The target is a STAS/SEC14 domain-containing protein from the bacterial candidate phyla: MPGSSVITYKGKRIVFNDFADATTEEIIATIKQAEELIRTQPPESVYIITDTSGNSMYNKEVAAAFKEFVAGNKPYVKMSVVIGLDRIKKVLYDAVILFSKRKNLITMNTLEEAKEFLAKQP

The starting binder is a nanobody, numbered sequentially along its chain: QVQLVESGGGLVQAGDSLRLSCAASGLTFSDYIMGWFRQAPGREREFVASITSTDKTRYGTDSVKGRFAISRDNAKNTMYLQMNSLKPEDTAVYYCAAFNLRGFLNLELYWGQGTQVTVSS

Modelled complex:
Amino acid sequence: MPGSSVITYKGKRIVFNDFADATTEEIIATIKQAEELIRTQPPESVYIITDTSGNSMYNKEVAAAFKEFVAGNKPYVKMSVVIGLDRIKKVLYDAVILFSKRKNLITMNTLEEAKEFLAKQP
Amino acid sequence: QVQLVESGGGLVQAGDSLRLSCAASGLTFSDYIMGWFRQAPGREREFVASITSTDKTRYGTDSVKGRFAISRDNAKNTMYLQMNSLKPEDTAVYYCAAFNLRGFLNLELYWGQGTQVTVSS
Repeated sequence: MPGSSVITYKGKRIVFNDFADATTEEIIATIKQAEELIRTQPPESVYIITDTSGNSMYNKEVAAAFKEFVAGNKPYVKMSVVIGLDRIKKVLYDAVILFSKRKNLITMNTLEEAKEFLAKQP
Repeated sequence: QVQLVESGGGLVQAGDSLRLSCAASGLTFSDYIMGWFRQAPGREREFVASITSTDKTRYGTDSVKGRFAISRDNAKNTMYLQMNSLKPEDTAVYYCAAFNLRGFLNLELYWGQGTQVTVSS
């Protein structure tokens, strides 16, 4: 089910953004939910998992919404994990991340790996 | 419309060199990371190399690194792959890609039609 929610895993509060198989309308609605969960927190305090499974990667309306979403979230995010990327998309995404010098954004294969990783963060 | 057109493939012998080209149109070339992928029969398409608009490069495997060199000429909207010391395992269709991450989850990605490289022993 598309949507943004908070999960607690081994004492860590994690914002989970579920975009799996989401329509454009569902993506935009999920972004609004996520903003409320993220932007009311202390600076550099938010742990995020985002599931992109089955999504079309390019849509102009979605691209504009994500650009604004990412810009507004940046001061709050401590660590963010993206899951649900296929093999080719993961390679491309990792290449962009490395060039951007973003150290608080990574990709992982599964929700369980992402939860375990974030549980170990400070 | 965005078009990526590969050229320079062909049949060569092991140890030979080839230079692939990818001509791009319908996009602002400097906005994109350019890359090469390849696909051998019965295998998944695999990453070969990528290059940013500021000439930072990445290579897929150790067997490619040191033999292949990716480059780009922004004035000509063209990317290149110099392939040296070719081996039969390099036999594949080579695809040009242009890509950029437009925000967090929005990957913009274009593919060329591919050019065949065949390396005989």

Every structure and outcome here is a computer prediction, and none has been tested at the bench.

Q: In the binder's CDR2 loop, Thr52 rests against target Phe99. Does the mutation Thr52Ser damage predicted binding?

A: It doesn't; predicted binding improves. Serine keeps the contact, and binder Phe104 gains one with target Phe66, although binder Lys56 now lies near the like-charged target Lys101. Dropping a methyl group may let the loop settle more easily. This candidate becomes the reference, the best design so far, on which further mutations are made.

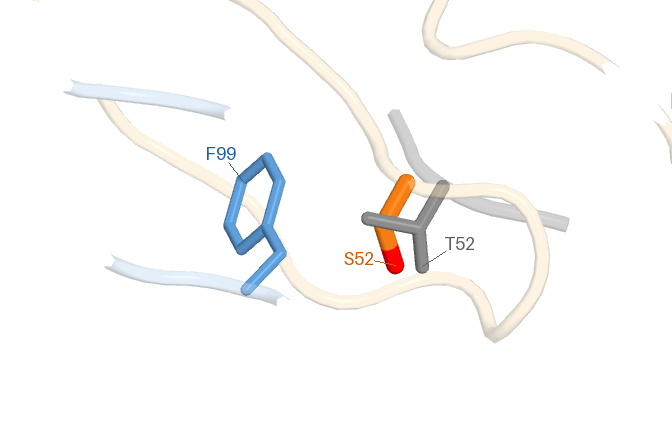
Thr52Ser beside target Phe99, with the old side chain gray, the new one orange and target residues blue. These views use one predicted model apiece and draw its polar contacts as dashes; some don't hold up in repeat predictions, and the text doesn't count them.

Q: In CDR3, binder Phe99 covers Leu92, Ala95 and Val96 on a target helix, while binder Leu105 meets target Phe19, Thr52, Phe66, Val82 and Tyr93. Honestly, are Phe99Gly and Leu105Met bad news?

A: Yes, predicted binding suffers badly, and no reliable complex emerges. Glycine strips a ring from a hydrophobic patch and loosens the backbone, a plausible cause, though methionine may share the blame. The reference stands.

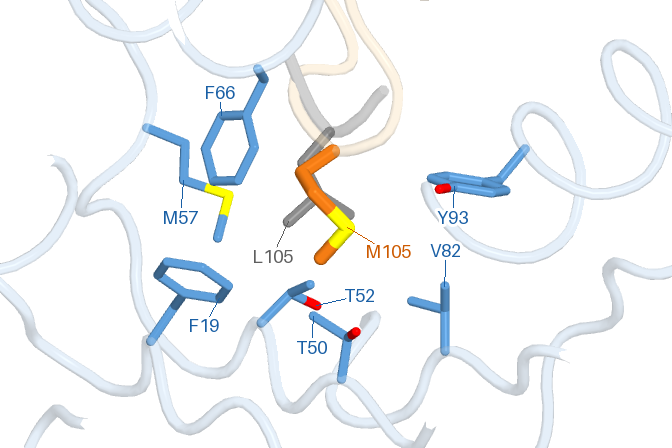
Leu105Met with target Phe19, Thr52, Phe66, Val82 and Tyr93.

Q: Binder Ser52 touches target Phe99, binder Phe99 covers the Leu92 patch, and CDR3's Leu107 contacts target Met57, Lys89 and Leu92. Does a candidate with Ser52Met, Phe99Met and Leu107Met enhance binding?

A: No, it sharply reduces predicted binding, leaving the binder's placement uncertain. Methionine is hydrophobic, but its flexible chain probably cannot reproduce a flat ring, a branched leucine or a compact serine.

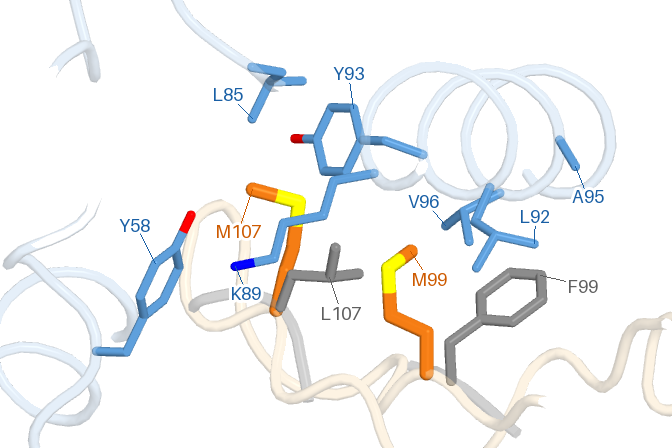
Leu107Met and Phe99Met with target Lys89, Leu92, Tyr93, Ala95 and Val96.

Q: In CDR2, Lys56 lies against target Phe99 and near target Lys101, while Thr57 only grazes that phenylalanine. Do Lys56Ala and Thr57Trp hurt or help?

A: They hurt predicted binding severely, and the binder finds no dependable position. Any relief from removing the charge repulsion seems outweighed, perhaps by the loss of lysine's hydrocarbon stem or by tryptophan's bulk.

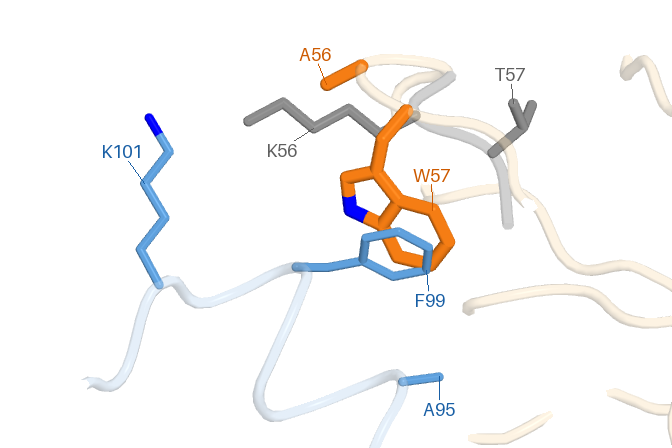
Thr57Trp and Lys56Ala, overlaid on the reference pose, with target Ala95, Phe99 and Lys101.

Q: In CDR3, Asn106 meets target Tyr58 and Ala63, and Leu109 meets target Leu92. Do Asn106Asp and Leu109Pro damage binding?

A: They do; predicted binding falls steeply, with no trustworthy docking. Aspartate puts a charge beside largely nonpolar residues, and proline constrains the backbone, so either could be responsible.

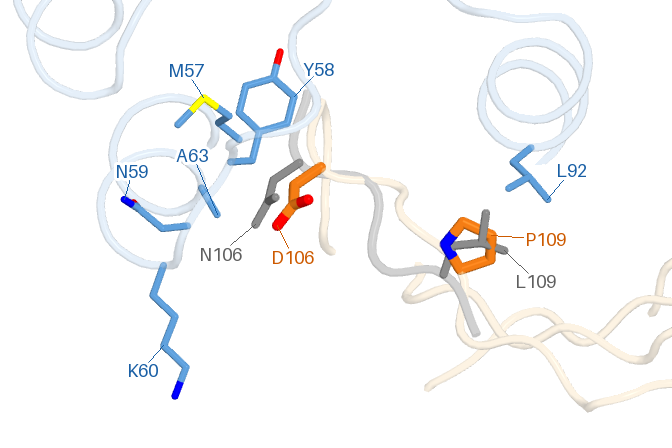
Asn106Asp and Leu109Pro with target Tyr58, Ala63 and Leu92.

Q: Binder Ser52 still touches target Phe99, and binder Phe99 still covers target Leu92, Ala95 and Val96. Frankly, are Ser52Glu and Phe99Ala bad news?

A: Yes, predicted binding suffers greatly, and the arrangement of the complex is unresolved. Alanine is probably too small to cover the helix, while glutamate brings length and charge to a hydrophobic contact.

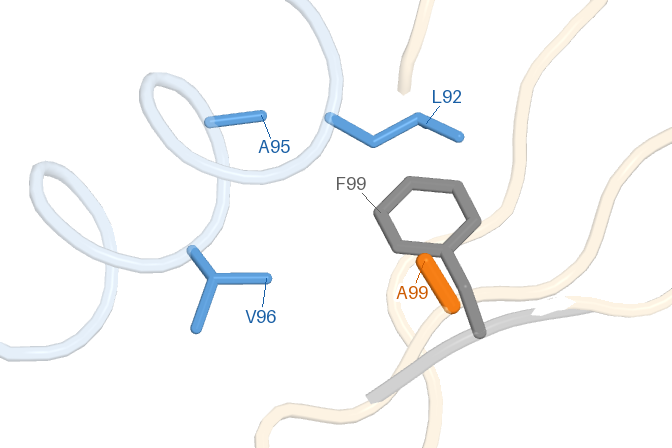
Phe99Ala with target Leu92, Ala95 and Val96.

Q: CDR2's Arg58 leans on target Leu98, and binder Asn106 on target Tyr58 and Ala63. Does the candidate with Arg58Tyr and Asn106Ile enhance binding?

A: Yes, it enhances predicted binding and becomes the reference. The new tyrosine spans target Leu98 and Phe99, and the isoleucine meets target Tyr58, Val62 and Phe66. Binder Phe104 trades target Phe66, Val70 and Val82 for Ser100. Both mutations offer more hydrophobic surface to hydrophobic neighbors, a likely benefit, though their shares cannot be separated.

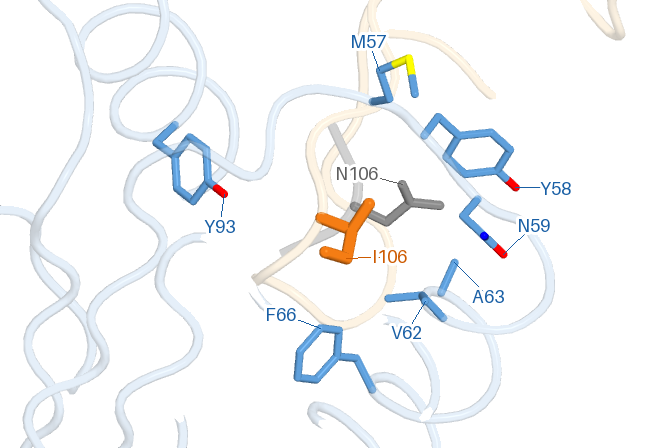
Asn106Ile with target Tyr58, Val62, Ala63 and Phe66.

Q: Binder Tyr58 now touches target Leu98 and Phe99, and binder Phe99 covers the Leu92 patch. Binder Leu105 contacts target Thr50 and Phe66, with a backbone hydrogen bond to Tyr93. Do Tyr58Arg, Phe99Leu and Leu105Ile hurt or help?

A: They hurt, by a wide predicted margin, and no convincing complex forms. The candidate gives up two aromatic rings and adds branching next to the CDR3 backbone, any of which could spoil the fit.

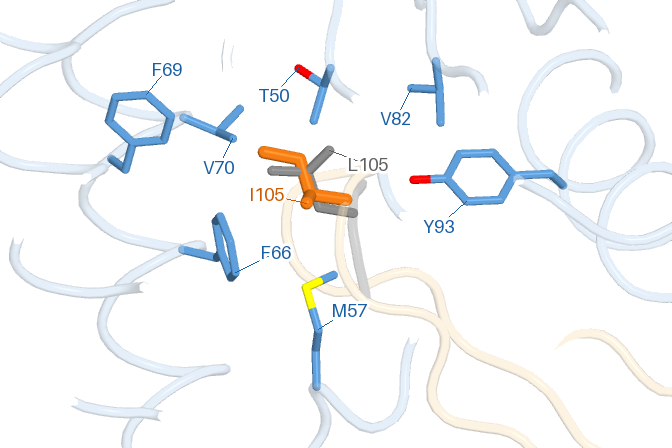
Leu105Ile with target Thr50, Phe66 and Tyr93.

Q: Binder Ile106 sits among target Tyr58, Val62 and Phe66. Does Ile106Phe damage binding?

A: It does; predicted binding suffers. The ring keeps target Phe66 and reaches Ser56, but leaves Tyr58 and Val62. Shape seems to matter here, beyond simply being large and hydrophobic.

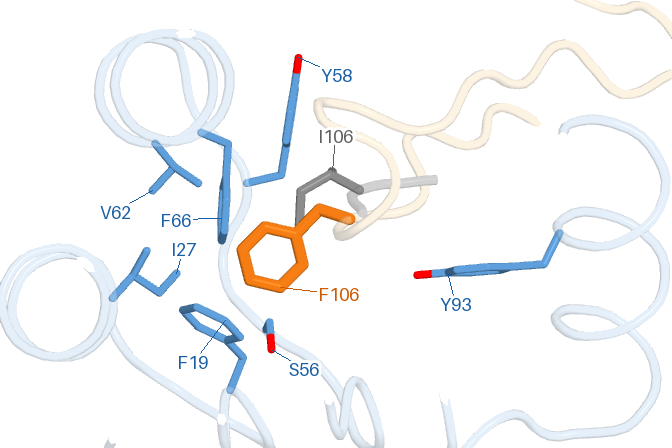
Ile106Phe with target Ser56, Tyr58, Val62 and Phe66.

Q: Binder Leu105 touches target Thr50 and Phe66 and hydrogen-bonds through its backbone to target Tyr93. In plain terms, is Leu105Ser bad news?

A: Yes, predicted binding drops. The hydrogen bond survives, but the side-chain contacts go, and binder Phe104 loses target Ser100 and Leu105. In this version of the loop, serine probably leaves hydrophobic space unfilled. The reference keeps its leucine.

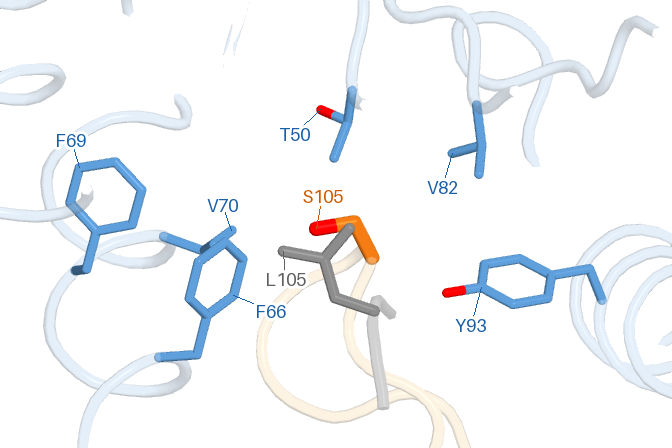
Leu105Ser with target Thr50, Phe66 and Tyr93.

Q: CDR3's Arg102 lies against target Tyr58 and Ala63, and binder Leu109 against target Leu92. Does a candidate with Arg102Tyr and Leu109Ile enhance binding?

A: No, it reduces predicted binding. Tyrosine keeps target Ala63 but exchanges Tyr58 for Lys67, while isoleucine only brushes Leu92. The backbone hydrogen bond to target Tyr93 passes from binder Leu105 to Phe104. Looser packing on target Tyr58 and Leu92 may explain the decline.

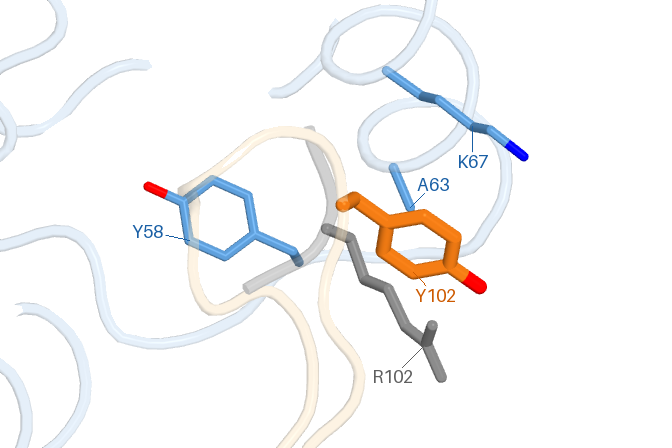
Arg102Tyr with target Tyr58, Ala63 and Lys67.

Q: Binder Ser52 touches target Phe99, CDR3's Leu101 touches target Tyr93 and Val96, and binder Arg102 touches target Tyr58 and Ala63. Do Ser52Met, Leu101Val and Arg102Gly hurt or help?

A: They hurt predicted binding heavily. The binder shifts, methionine and valine hold no lasting contact, and glycine only skims target Ala63, Phe66 and Lys67. CDR1's Ile33 also loses target Val96 and Phe99. Shortening neighboring CDR3 side chains while enlarging position 52 may unseat the binder from the helix.

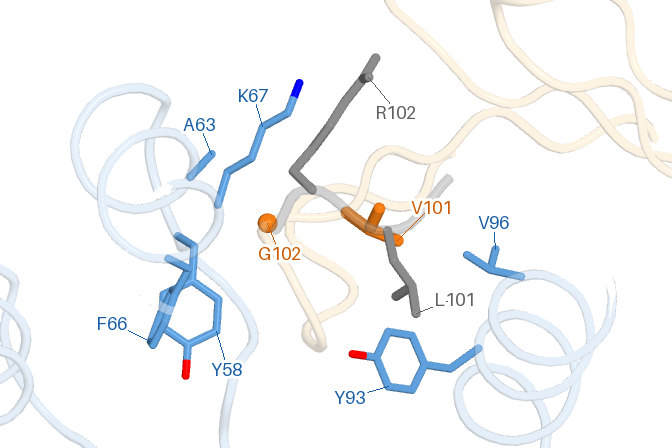
Arg102Gly and Leu101Val with target Tyr58, Ala63, Tyr93 and Val96.

Q: Binder Phe99 covers target Leu92, Ala95 and Val96, and CDR3's Gly103 grazes target Phe66, Lys67 and Val70. Binder Leu105 retains its contacts with target Thr50, Phe66 and Tyr93. Do Phe99Tyr, Gly103Glu and Leu105Ser damage binding?

A: They don't; predicted binding improves greatly, and this candidate becomes the reference. Tyrosine covers the same patch, glutamate lightly touches target Phe66, Gly72 and Asn73, and serine keeps the backbone hydrogen bond. Binder Phe104 now reaches target Phe19 and Ile31, and binder Ser50 meets target Phe99.

Since Leu105Ser alone is unfavorable, the gain depends on one or both of its companions. Perhaps replacing the flexible glycine reshapes the loop, and a small residue at 105 then makes room for Phe104 to find its new site.

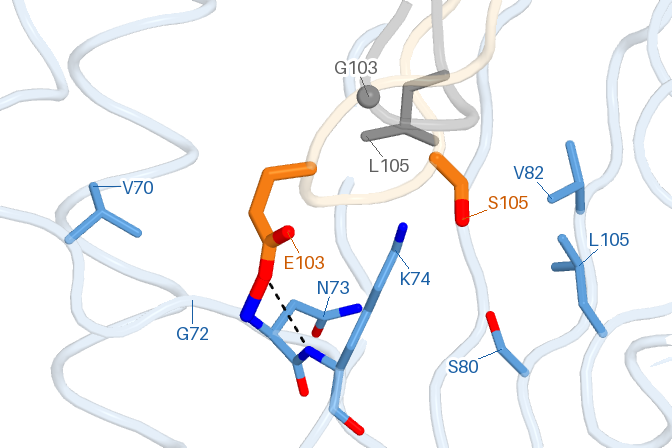
Leu105Ser and Gly103Glu with target Val70, Gly72, Asn73 and Val82.

Q: Binder Ser105 contacts the target through its backbone hydrogen bond to Tyr93. Honestly, is Ser105Ile bad news?

A: Yes, predicted binding suffers badly. Isoleucine keeps the bond and adds target Phe66, but binder Phe104 loses target Phe19 and Ile31. The branched side chain seems to obstruct the new arrangement, so a contact gained locally can cost better ones next door.

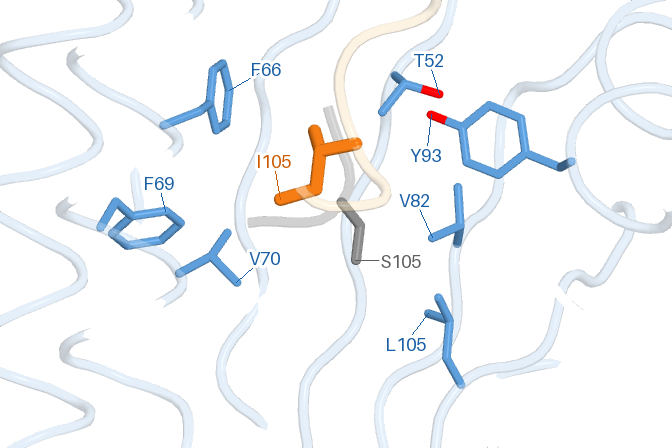
Ser105Ile with target Phe66, Val70, Val82 and Tyr93.

Q: Binder Tyr99 covers the Leu92 patch, Leu101 meets target Tyr93 and Val96, and Glu103 skims target Phe66, Gly72 and Asn73. Does a candidate with Tyr99His, Leu101Ile and Glu103Lys enhance binding?

A: No, it greatly reduces predicted binding, and the binder cannot be placed with confidence. A smaller, more polar ring and altered branching may weaken the hold on the helix, while the reversed charge could also contribute.

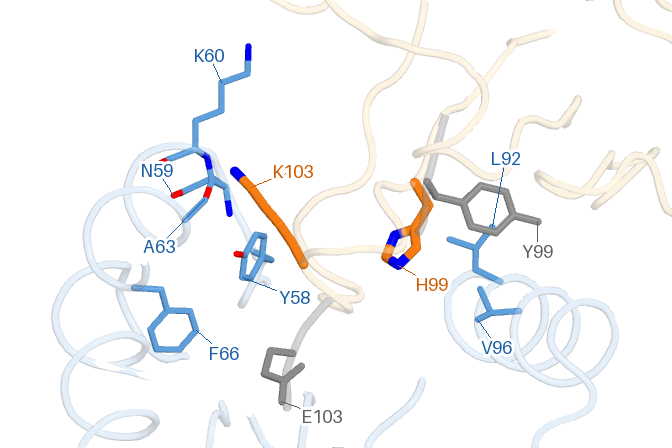
Tyr99His and Glu103Lys, overlaid on the reference pose, with target Phe66, Leu92 and Val96.

Q: Binder Arg102 rests on target Tyr58, and binder Ile106 now nestles among target Phe19, Ile31, Met57 and Tyr58. Do Arg102Ile and Ile106Leu hurt or help?

A: They hurt predicted binding substantially. Ile102 touches target Ala63 instead of Tyr58, Leu106 keeps only Phe19 and Tyr58, and binder Glu108 loses target Tyr58 too. The likely cost is a thinner shell around that tyrosine and a less complete fit at position 106.

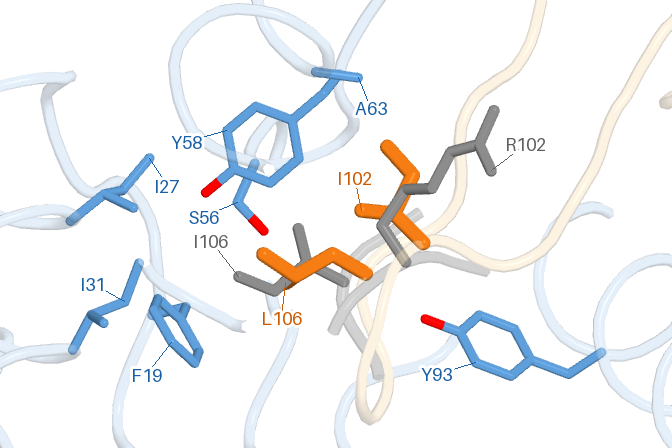
Ile106Leu and Arg102Ile with target Phe19, Ile31, Tyr58 and Ala63.

Q: Binder Tyr99 covers target Leu92, Ala95 and Val96. Binder Phe104 lies among target Phe19, Ile31, Ala34, Glu35 and Asn73, and binder Leu109 touches target Met57 and Leu92. Do Tyr99Trp, Phe104Asp and Leu109Pro damage binding?

A: They do; predicted binding falls sharply and the binder moves. Tryptophan hydrogen-bonds to the backbone of target Leu92 but loses Val96, proline loses Met57, and aspartate merely brushes Lys67. A negative charge is poorly suited to a mostly hydrophobic site bordered by Glu35, though the other mutations may add to the loss.

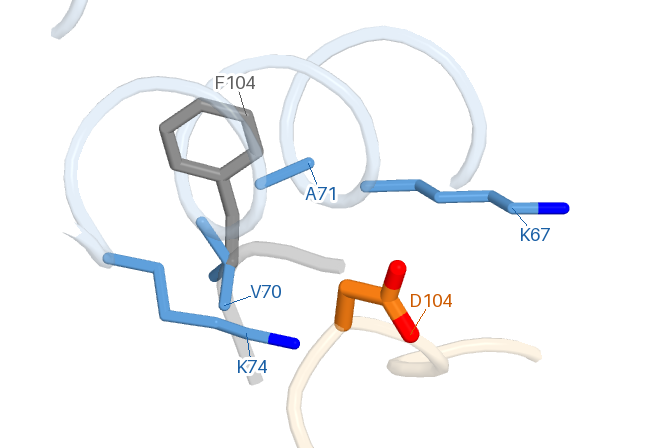
Phe104Asp, with the reference binder overlaid on the new pose, near target Lys67, Val70, Ala71 and Lys74.

The best design overall carries Thr52Ser, Arg58Tyr, Phe99Tyr, Gly103Glu, Leu105Ser and Asn106Ile. Its interface is modelled with confidence, and it is predicted to bind far better than the starting nanobody.

Its sequence is: QVQLVESGGGLVQAGDSLRLSCAASGLTFSDYIMGWFRQAPGREREFVASISSTDKTYYGTDSVKGRFAISRDNAKNTMYLQMNSLKPEDTAVYYCAAYNLREFSILELYWGQGTQVTVSS

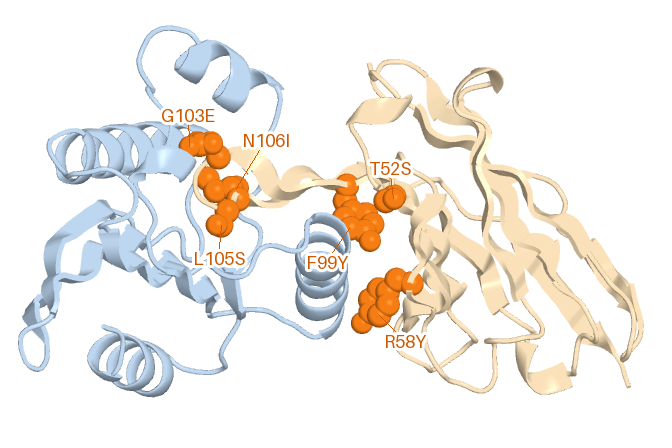
The whole final complex, with the target pale blue, the binder pale orange and side chains that differ from the start as orange spheres.

The predictions favor a binder that covers the target's hydrophobic helix from Ile88 to Phe99. That means phenylalanine or tyrosine at binder position 99, leucines at 101, 107 and 109, and, beside target Phe99, a small residue at 52 and an aromatic one at 58. The unchanged framework residues Phe37, Phe47 and Trp111 cover the start of the helix, where binder Glu44 forms a salt bridge with target Arg87.

They also favor CDR3 reaching target Phe19 and Ile31 with phenylalanine at 104 and isoleucine at 106, while Arg102 rests on target Tyr58. Serine at 105 is favored only in the company of Tyr99 and Glu103, where isoleucine is clearly worse.

The changes to avoid are a bulky ring at 106 and, judging from combined mutations only, loss of the six-membered ring's shape at 99, long side chains at 52, aspartate at 104 or 106, and proline at 109. Above all, the predictions favor hydrophobic side chains whose shapes suit both the target and the rest of the loop.